# Fitting a minibinder to a helix and its neighbouring loops on a DUF4440 protein

An arginine stands out at this site, carrying a positive charge on a helix right beside a patch of hydrophobic side chains. It belongs to the target, a bacterial DUF4440 domain-containing protein, which is paired here with a 68-residue minibinder.

Target sequence: MPISRRTILAAGASSVVTAAASASVQDDPAIEKAIAELVQRSQEANAALLRSDVDRYRELITLAEDFTLMSPFGGRPSRGTEITDETWDAMRRFFRNGTLRQEVVQAYGSAEMVVLAVIEHGHGEVGSLPGQDWPLRVTLVYRRKGADWHLAHRHADPLARGISLKEAALLANGPR

Starting binder: MSSKLTKKQYKKFVRLAREEGLSKKEAKELIAKLQKYVSKHFGDEVIYSELAFLFQFFPVEALEDLAE

Predicted complex (target, then binder):
């Protein structure tokens, strides 16, 4: 009995077996546990930042000594060694009354590194702007340090909703 | 003609703005506007800390928009 073209994709590919076989890449229970912890830690920490709770963020997140940030506002990368108590205090005043729901797109883990690719569905007041949505695409890189994980890199952009090729070209070339 | 930034602090911010492509005149104008913004929203006593935060995390293009 021939399979109709609608059902050929489901039946003729036998890809069900192949897909199941490929799903075992992340089998190490210790790595799976670390990923789950870092997913929850990043959700809580970044939500805390959006509500001005810098102290909670700092309790949950230890920045690696070589930490870098590519902020959603663009420009040059920032380094963790440039962050002082004064700049943490200023950050407390800059982000207010916010909330965050983190959507995990993919997590990658090894004994030494965990990478989280997420969409941050944030809402809040930033600077002098009124409360509004801040959907960001975000990559977080954690590196193992002893029994803990330190944040080594964060990259974010405000492009969770796509843009046209022309708009991307304008952004890439900067304001005139 | 501006606020209580020390000479060293003021020169730091002028240098940072110029490293991002602003002329000296443009840098001085931006810093004056940012000081007014900080004074209005947060107070004179935090001008240095707020400008340090702003220049660390935001490109001058965003700072110009903020200072409007």
């Amino acid at each position: 009995m021939p399979i109709s073209r609608r059902t050929i994709l489901a039946a003729g590919a036998s890809s069900v077996v192949t897909a199941a076989a490929s799903a075992s890449v992340q089998d190490d229970p210790a790595i799976e546990k670390a990923i789950a912890e870092l997913v929850q830690r990043s959700q809580e920490a970044n939500a805390a930042l959006l509500r001005s709770d810098v102290d909670r963020y700092r309790e949950l997140i230890t920045l690696a000594e070589d930490f870098t940030l590519m902020s959603p506002f663009g420009g040059r990368p920032s380094r963790g060694t440039e962050i002082t108590d004064e700049t943490w205090d200023a950050m407390r005043r800059f982000f207010r009354n916010g909330t965050l729901r983190q959507e995990v797109v993919q997590a990658y883990g090894s004994a030494e590194m965990v990478v989280l690719a997420v969409i941050e569905h944030g809402h809040g007041e930033v600077g002098s702007l009124p409360g509004q949505d801040w959907p960001l695409r975000v990559t977080l890189v954690y590196r193992r340090k002893g029994a803990d994980w330190h944040l080594a890199h964060r990259h974010a952009d405000p492009l969770a909703r796509g843009i046209s090729l022309k708009e991307a070209a304008l952004l890439a070339n900067g304001p005139r | 003609m501006s606020s209580k930034l020390t000479k060293k602090q003021y020169k730091k911010f002028v240098r940072l703005a110029r490293e991002e492509g602003l002329s000296k005149k443009e840098a001085k104008e931006l810093i004056a506007k940012l000081q007014k913004y900080v004074s209005k929203h947060f107070g004179d006593e935090v001008i240095y800390s707020e400008l340090a935060f702003l220049f660390q995390f935001f490109p001058v293009e965003a700072l110009e928009d903020l200072a409007e």

The arginine is R93, and the patch includes target A90, M91 and F94. At the start, the binder's helix 3 lays F53, L54 and F57 across this surface, while its E50 forms a salt bridge with R93. The loop after helix 3 reaches target F73, and helix 2 rests against target S128.

All structures and effects here are computed rather than measured, each outcome resting on how a model scores the predicted interface. Each round makes one or more swaps in the template, meaning the best design so far.

## Helix 3 and its surroundings

Round 1. What does E20L+F53I do to the starting design?

Prediction: The pair is expected to hurt. In the template, binder F53 nestles among target T87, A90, M91 and F94, while binder E20 only grazes target R76. After the swaps, the model cannot place the binder with confidence. Losing the ring is a plausible cause, but the two swaps are not tested separately.

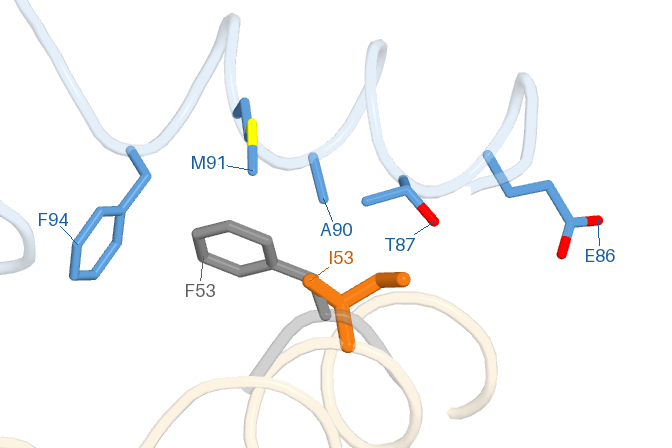
F53I beside target E86, T87, A90, M91 and F94, with the old side chain in gray, the new one in orange and target residues in blue. These views use one predicted model apiece and draw its polar contacts as dashes; a bond that most other predictions lack is treated as absent in the text.

Round 2. How does E45D fare, in the loop before helix 3?

Prediction: It is level with the template by the score. Neither acid makes a lasting contact with the target in this design, which may be why length makes no difference. The swap is not kept.

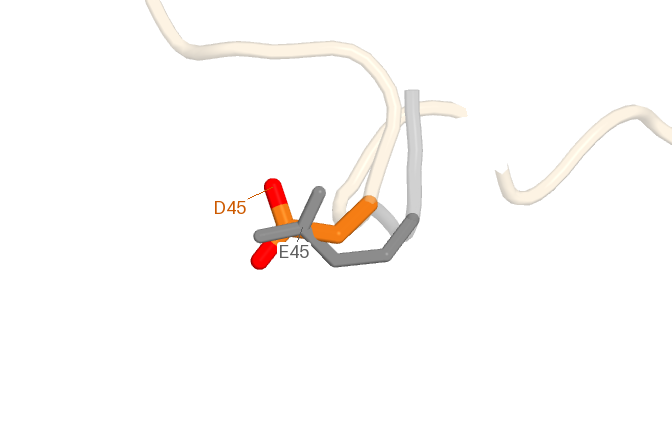
E45D, with no target residue near enough to draw.

Round 3. What follows from F53H?

Prediction: The design is less likely to bind, by the model. Phenylalanine's fit against target T87, A90, M91 and F94 gives way to an uncertain binding arrangement. Histidine is also aromatic, but it is smaller and more polar, and so probably a poorer partner for this mostly nonpolar surface.

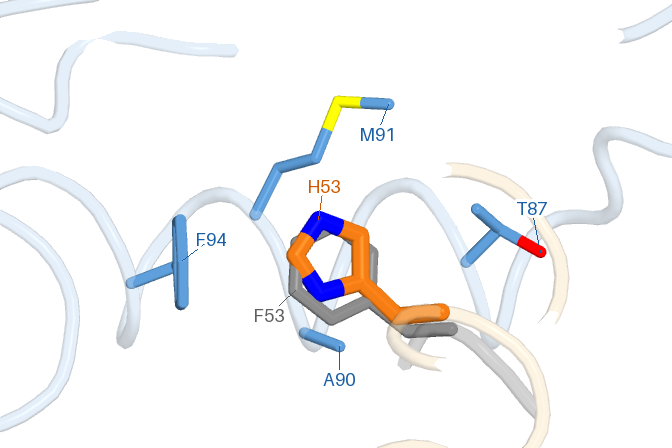
F53H with target T87, A90, M91 and F94.

Round 4. What is the effect of F55L, further along helix 3?

Prediction: It is expected neither to help nor to hurt. Either side chain only brushes target R76. A hydrogen bond from the backbone of binder F57 to target S71 disappears at no evident cost, and the template stays as it is.

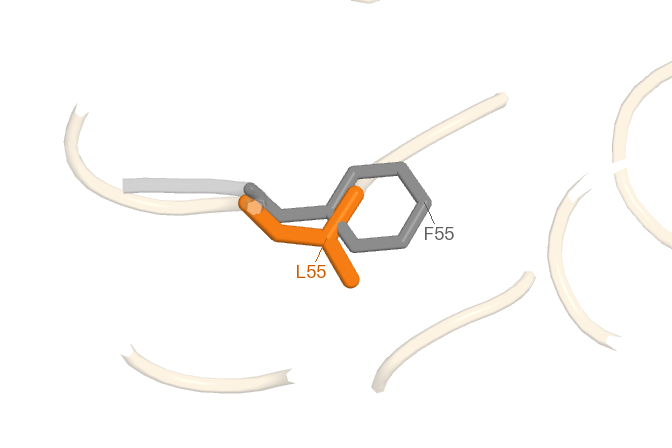
F55L, with no target residue close enough to show.

Round 5. How does the model judge F42Y, in helix 2?

Prediction: Binding is about as likely as before. Both rings lie against target R93, so the added hydroxyl seems tolerated. Elsewhere, binder E20 gains a salt bridge to target R76, and binder L54 loses touch with target F94. The template retains F42.

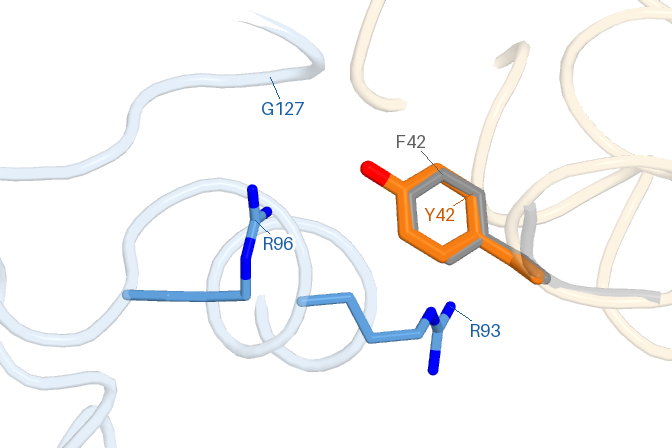
F42Y near target R93, R96 and G127.

## The target helix around A90 and R93

Round 6. What comes of shortening an acid with E50D?

Prediction: The result is superior by the score and becomes the template. Aspartate keeps the salt bridge to target R93 but gives up glutamate's contact with target A90. A shorter side chain has less freedom to lose on pairing, though the contacts alone do not explain the gain.

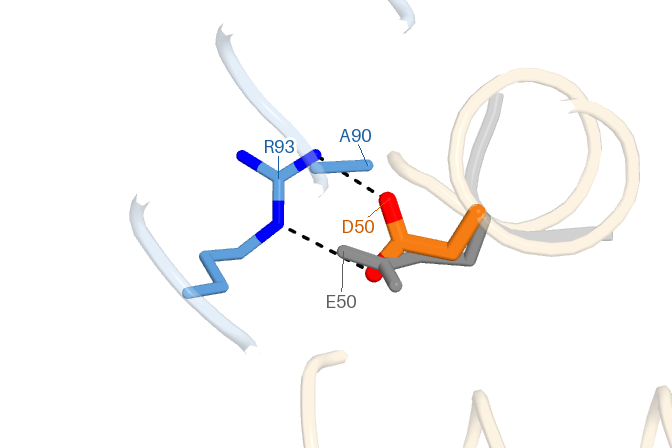
E50D with target A90 and R93.

Round 7. How does F53V compare with the new template?

Prediction: It is far less likely to bind, by the model. Where binder F53 covers target T87, A90, M91 and F94, the valine variant yields no reliable placement. Valine is probably too short to fill that space, and its branching next to the backbone is also less favorable in a helix.

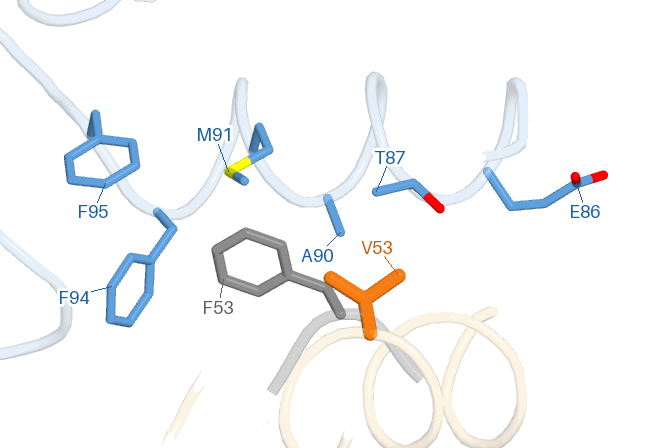
F53V among target E86, T87, A90, M91, F94 and F95.

Round 8. What happens with D50M+A52L, both in helix 3?

Prediction: Together they are expected to help, and both are carried forward. Binder position 50 trades its salt bridge with target R93 for methionine packing against target A90. Binder L52 just reaches target E86, where alanine had no stable contact. Extra nonpolar coverage may outweigh the lost charge pair, but neither swap can be credited alone.

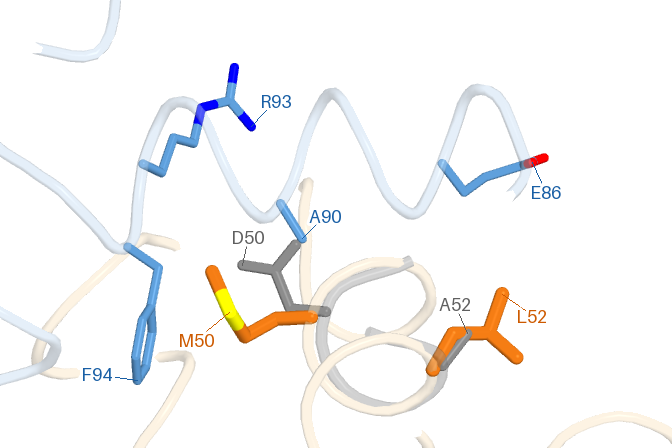
D50M+A52L with target E86, A90, R93 and F94.

Round 9. What do two aromatic swaps, E45Y+F53W, bring?

Prediction: This design is far inferior by the score. Binder Y45 makes a new hydrogen bond to target R93, and W53 adds target F95 to the existing contacts with A90, M91 and F94. Binder L52 gains target T87, but binder F57 loses both T87 and M91. The larger ring may crowd F57 away, although the tyrosine could share the blame. New contacts evidently do not guarantee a better prediction.

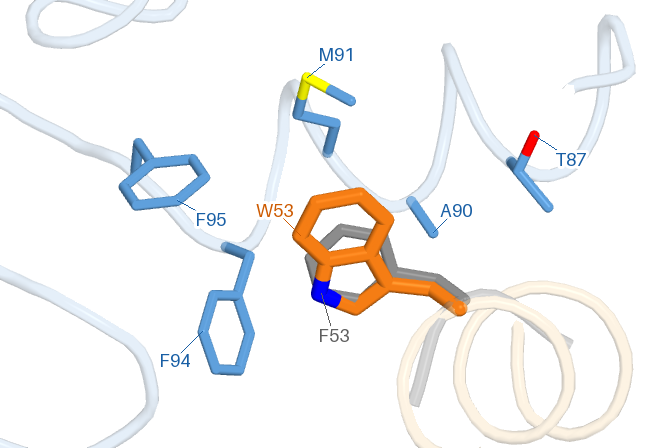
F53W among target T87, A90, M91, F94 and F95.

Round 10. How does E45D fare in the template carrying M50 and L52?

Prediction: Here it makes binding more likely, by the model, and it joins the template. Binder D45 forms a salt bridge with target R93, whereas E45 had no steady partner. The backbone of binder F42 also gains a hydrogen bond to R93, while binder L54 and P59 let go of target F94 and G75, respectively.

The same swap is neutral in round 2, when binder E50 is paired with R93. Removing the acid at position 50 may have freed the arginine for a new partner, which would explain why the value of D45 depends on its surroundings.

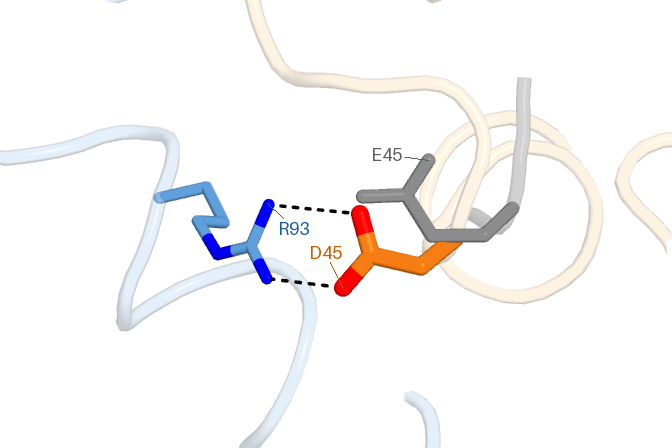
E45D beside target R93.

## The flanks of the interface

Round 11. What is the result of adding positive charge with H41R+V46K?

Prediction: The swaps are expected to hurt badly. Binder K46 still lies against target R93, as valine does, but brings like charges together. Binder R41 only skims target G127 and S128, where histidine rested on S128, and binder Y37 loses its hydrogen bonds and packing with that serine. New contacts with target R79, F94 and G127 do not make up the difference. Repulsion and the disturbed serine contacts are both plausible causes.

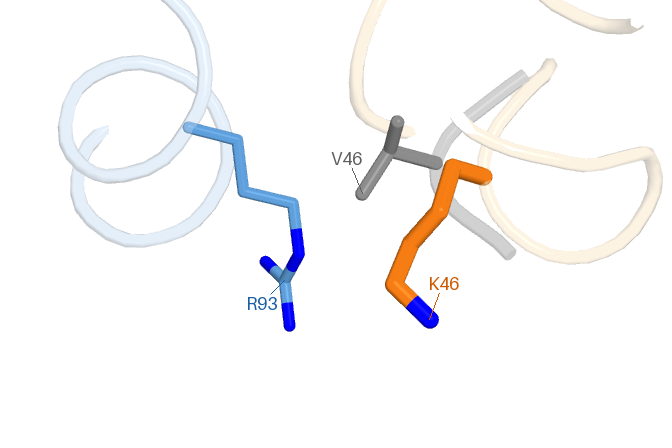
V46K beside target R93.

Round 12. Where does E64I, in helix 4, leave the design?

Prediction: By the score, it is neither superior nor inferior. Neither glutamate nor isoleucine settles against the target, consistent with a position outside the interface. The template keeps E64.

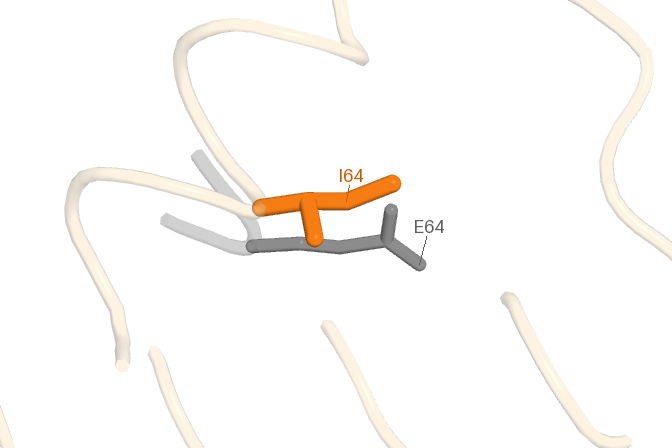
E64I, with no target residue within drawing range.

Round 13. How does the design respond to Y37N+Q56L?

Prediction: Binding becomes much less likely, by the model. Binder Y37 rests on target S128 and hydrogen-bonds to both its side chain and its backbone, and the shorter asparagine keeps none of this. Binder L56 extends glutamine's contact with target E82 to S78 and I83 and adds a backbone hydrogen bond to S78, while binder P59 regains target G75. The lost contacts point toward Y37N, though the pair does not isolate it.

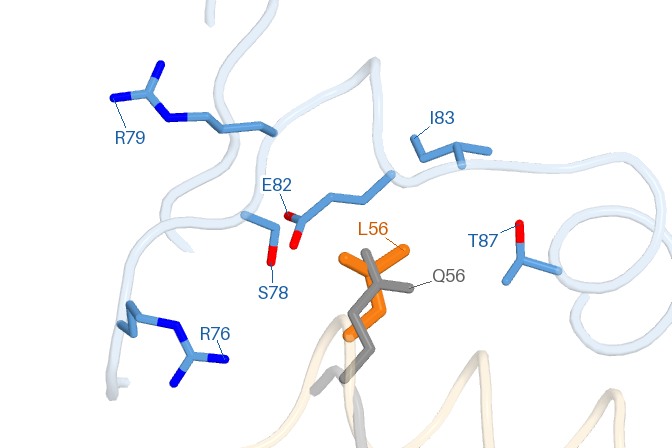
Q56L with target R76, S78, R79, E82, I83 and T87.

Round 14. What about S49K, near the acidic stretch of the target helix?

Prediction: The variant is inferior by the score. Lysine keeps serine's contact with target E86 and adds packing and a salt bridge with target D89. Binder P59 picks up target G75, while binder Y48 comes away from E86. That loss may matter, and exposed salt bridges often contribute little, but the contacts give no clear explanation.

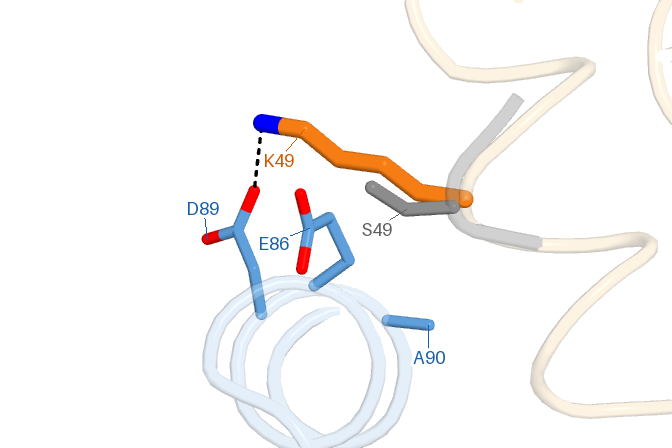
S49K with target E86, D89 and A90.

## The binder's loops and the hydrophobic patch

Round 15. What do two acids, V46D+F58E, do in the loops on either side of helix 3?

Prediction: They are expected to hurt a great deal. Binder V46 sits against target R93 and binder F58 against target F73 and F94, but their replacements make only glancing contact. Binder F42 and D45 also lose their bonds to R93, and binder Y48 parts from target E86. Glutamate is probably a poor match for two phenylalanines, and a second acid beside D45 may unsettle the loop. Either swap could be responsible.

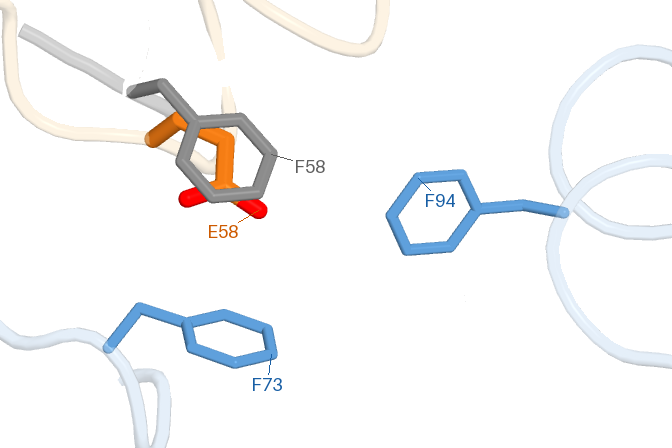
F58E with target F73 and F94.

Round 16. How does G43N+F53V turn out?

Prediction: The score marks it as far inferior. Binder V53 touches target T87, A90 and F94 but lacks phenylalanine's contact with M91. Binder F57 picks up target F73, F94 and F95, and binder Q56 leaves target E82. Binder position 43 only grazes target R93 either way, yet the bonds from F42 and D45 to that arginine vanish. Round 7 suggests valine could be enough to cause the drop, though replacing a flexible glycine may add to it.

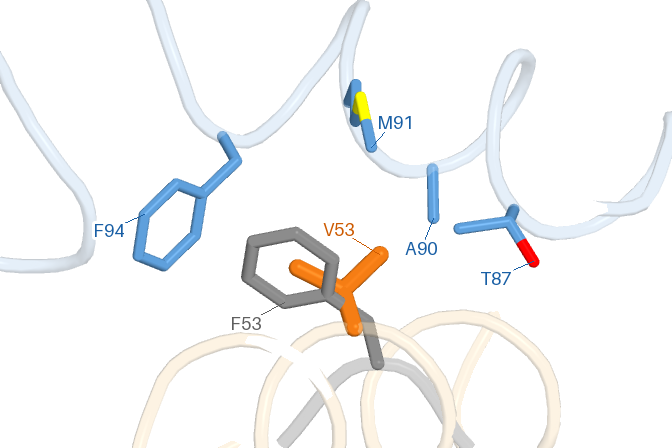
F53V with target T87, A90, M91 and F94.

## The interface as a whole

The best design is the template from round 10, which differs from the start by E45D+E50M+A52L. It is far superior to the starting binder by the score, and its interface is predicted with confidence.

Final binder: MSSKLTKKQYKKFVRLAREEGLSKKEAKELIAKLQKYVSKHFGDDVIYSMLLFLFQFFPVEALEDLAE

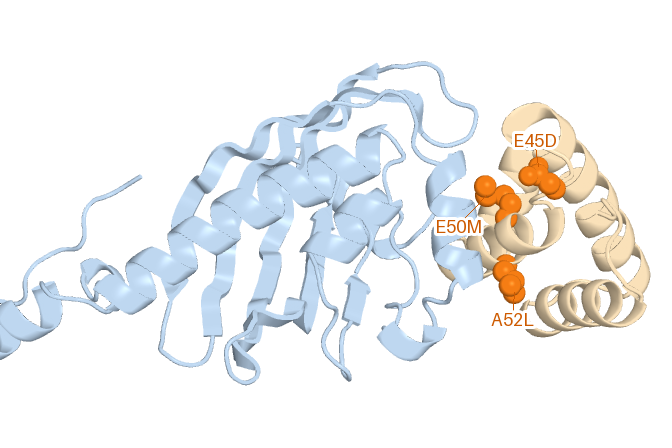
The whole final complex, with the target in pale blue, the binder in pale orange and the side chains changed by E45D+E50M+A52L as orange spheres.

What does this target want from a binder?

The predictions favor an aromatic core, with binder F53 on target A90, M91 and F94, binder F57 on target L69 and M91, and binder F58 on target F73 and F94. The evidence is firmest for phenylalanine at position 53. Histidine and valine each fare worse alone, as do pairs containing isoleucine or tryptophan. Beside this core, nonpolar M50 and L52 are favored together, with M50 reaching target A90 and F94, and L52 joining binder Y48 and S49 against target E86.

Around target R93, the model prefers a short acid at binder position 45 once M50 and L52 are present, with an aromatic ring at 42 and valine at 46 lying against the arginine. At target S128, it favors keeping binder H41 and the hydrogen-bonding Y37, though the evidence for positions 37, 41, 46 and 58 comes only from paired swaps.

The predictions argue against resizing binder F53 or placing lysine at position 49 and, more tentatively, against either charge at 46, an acid at 58, or any change that pulls Y37 away from target S128.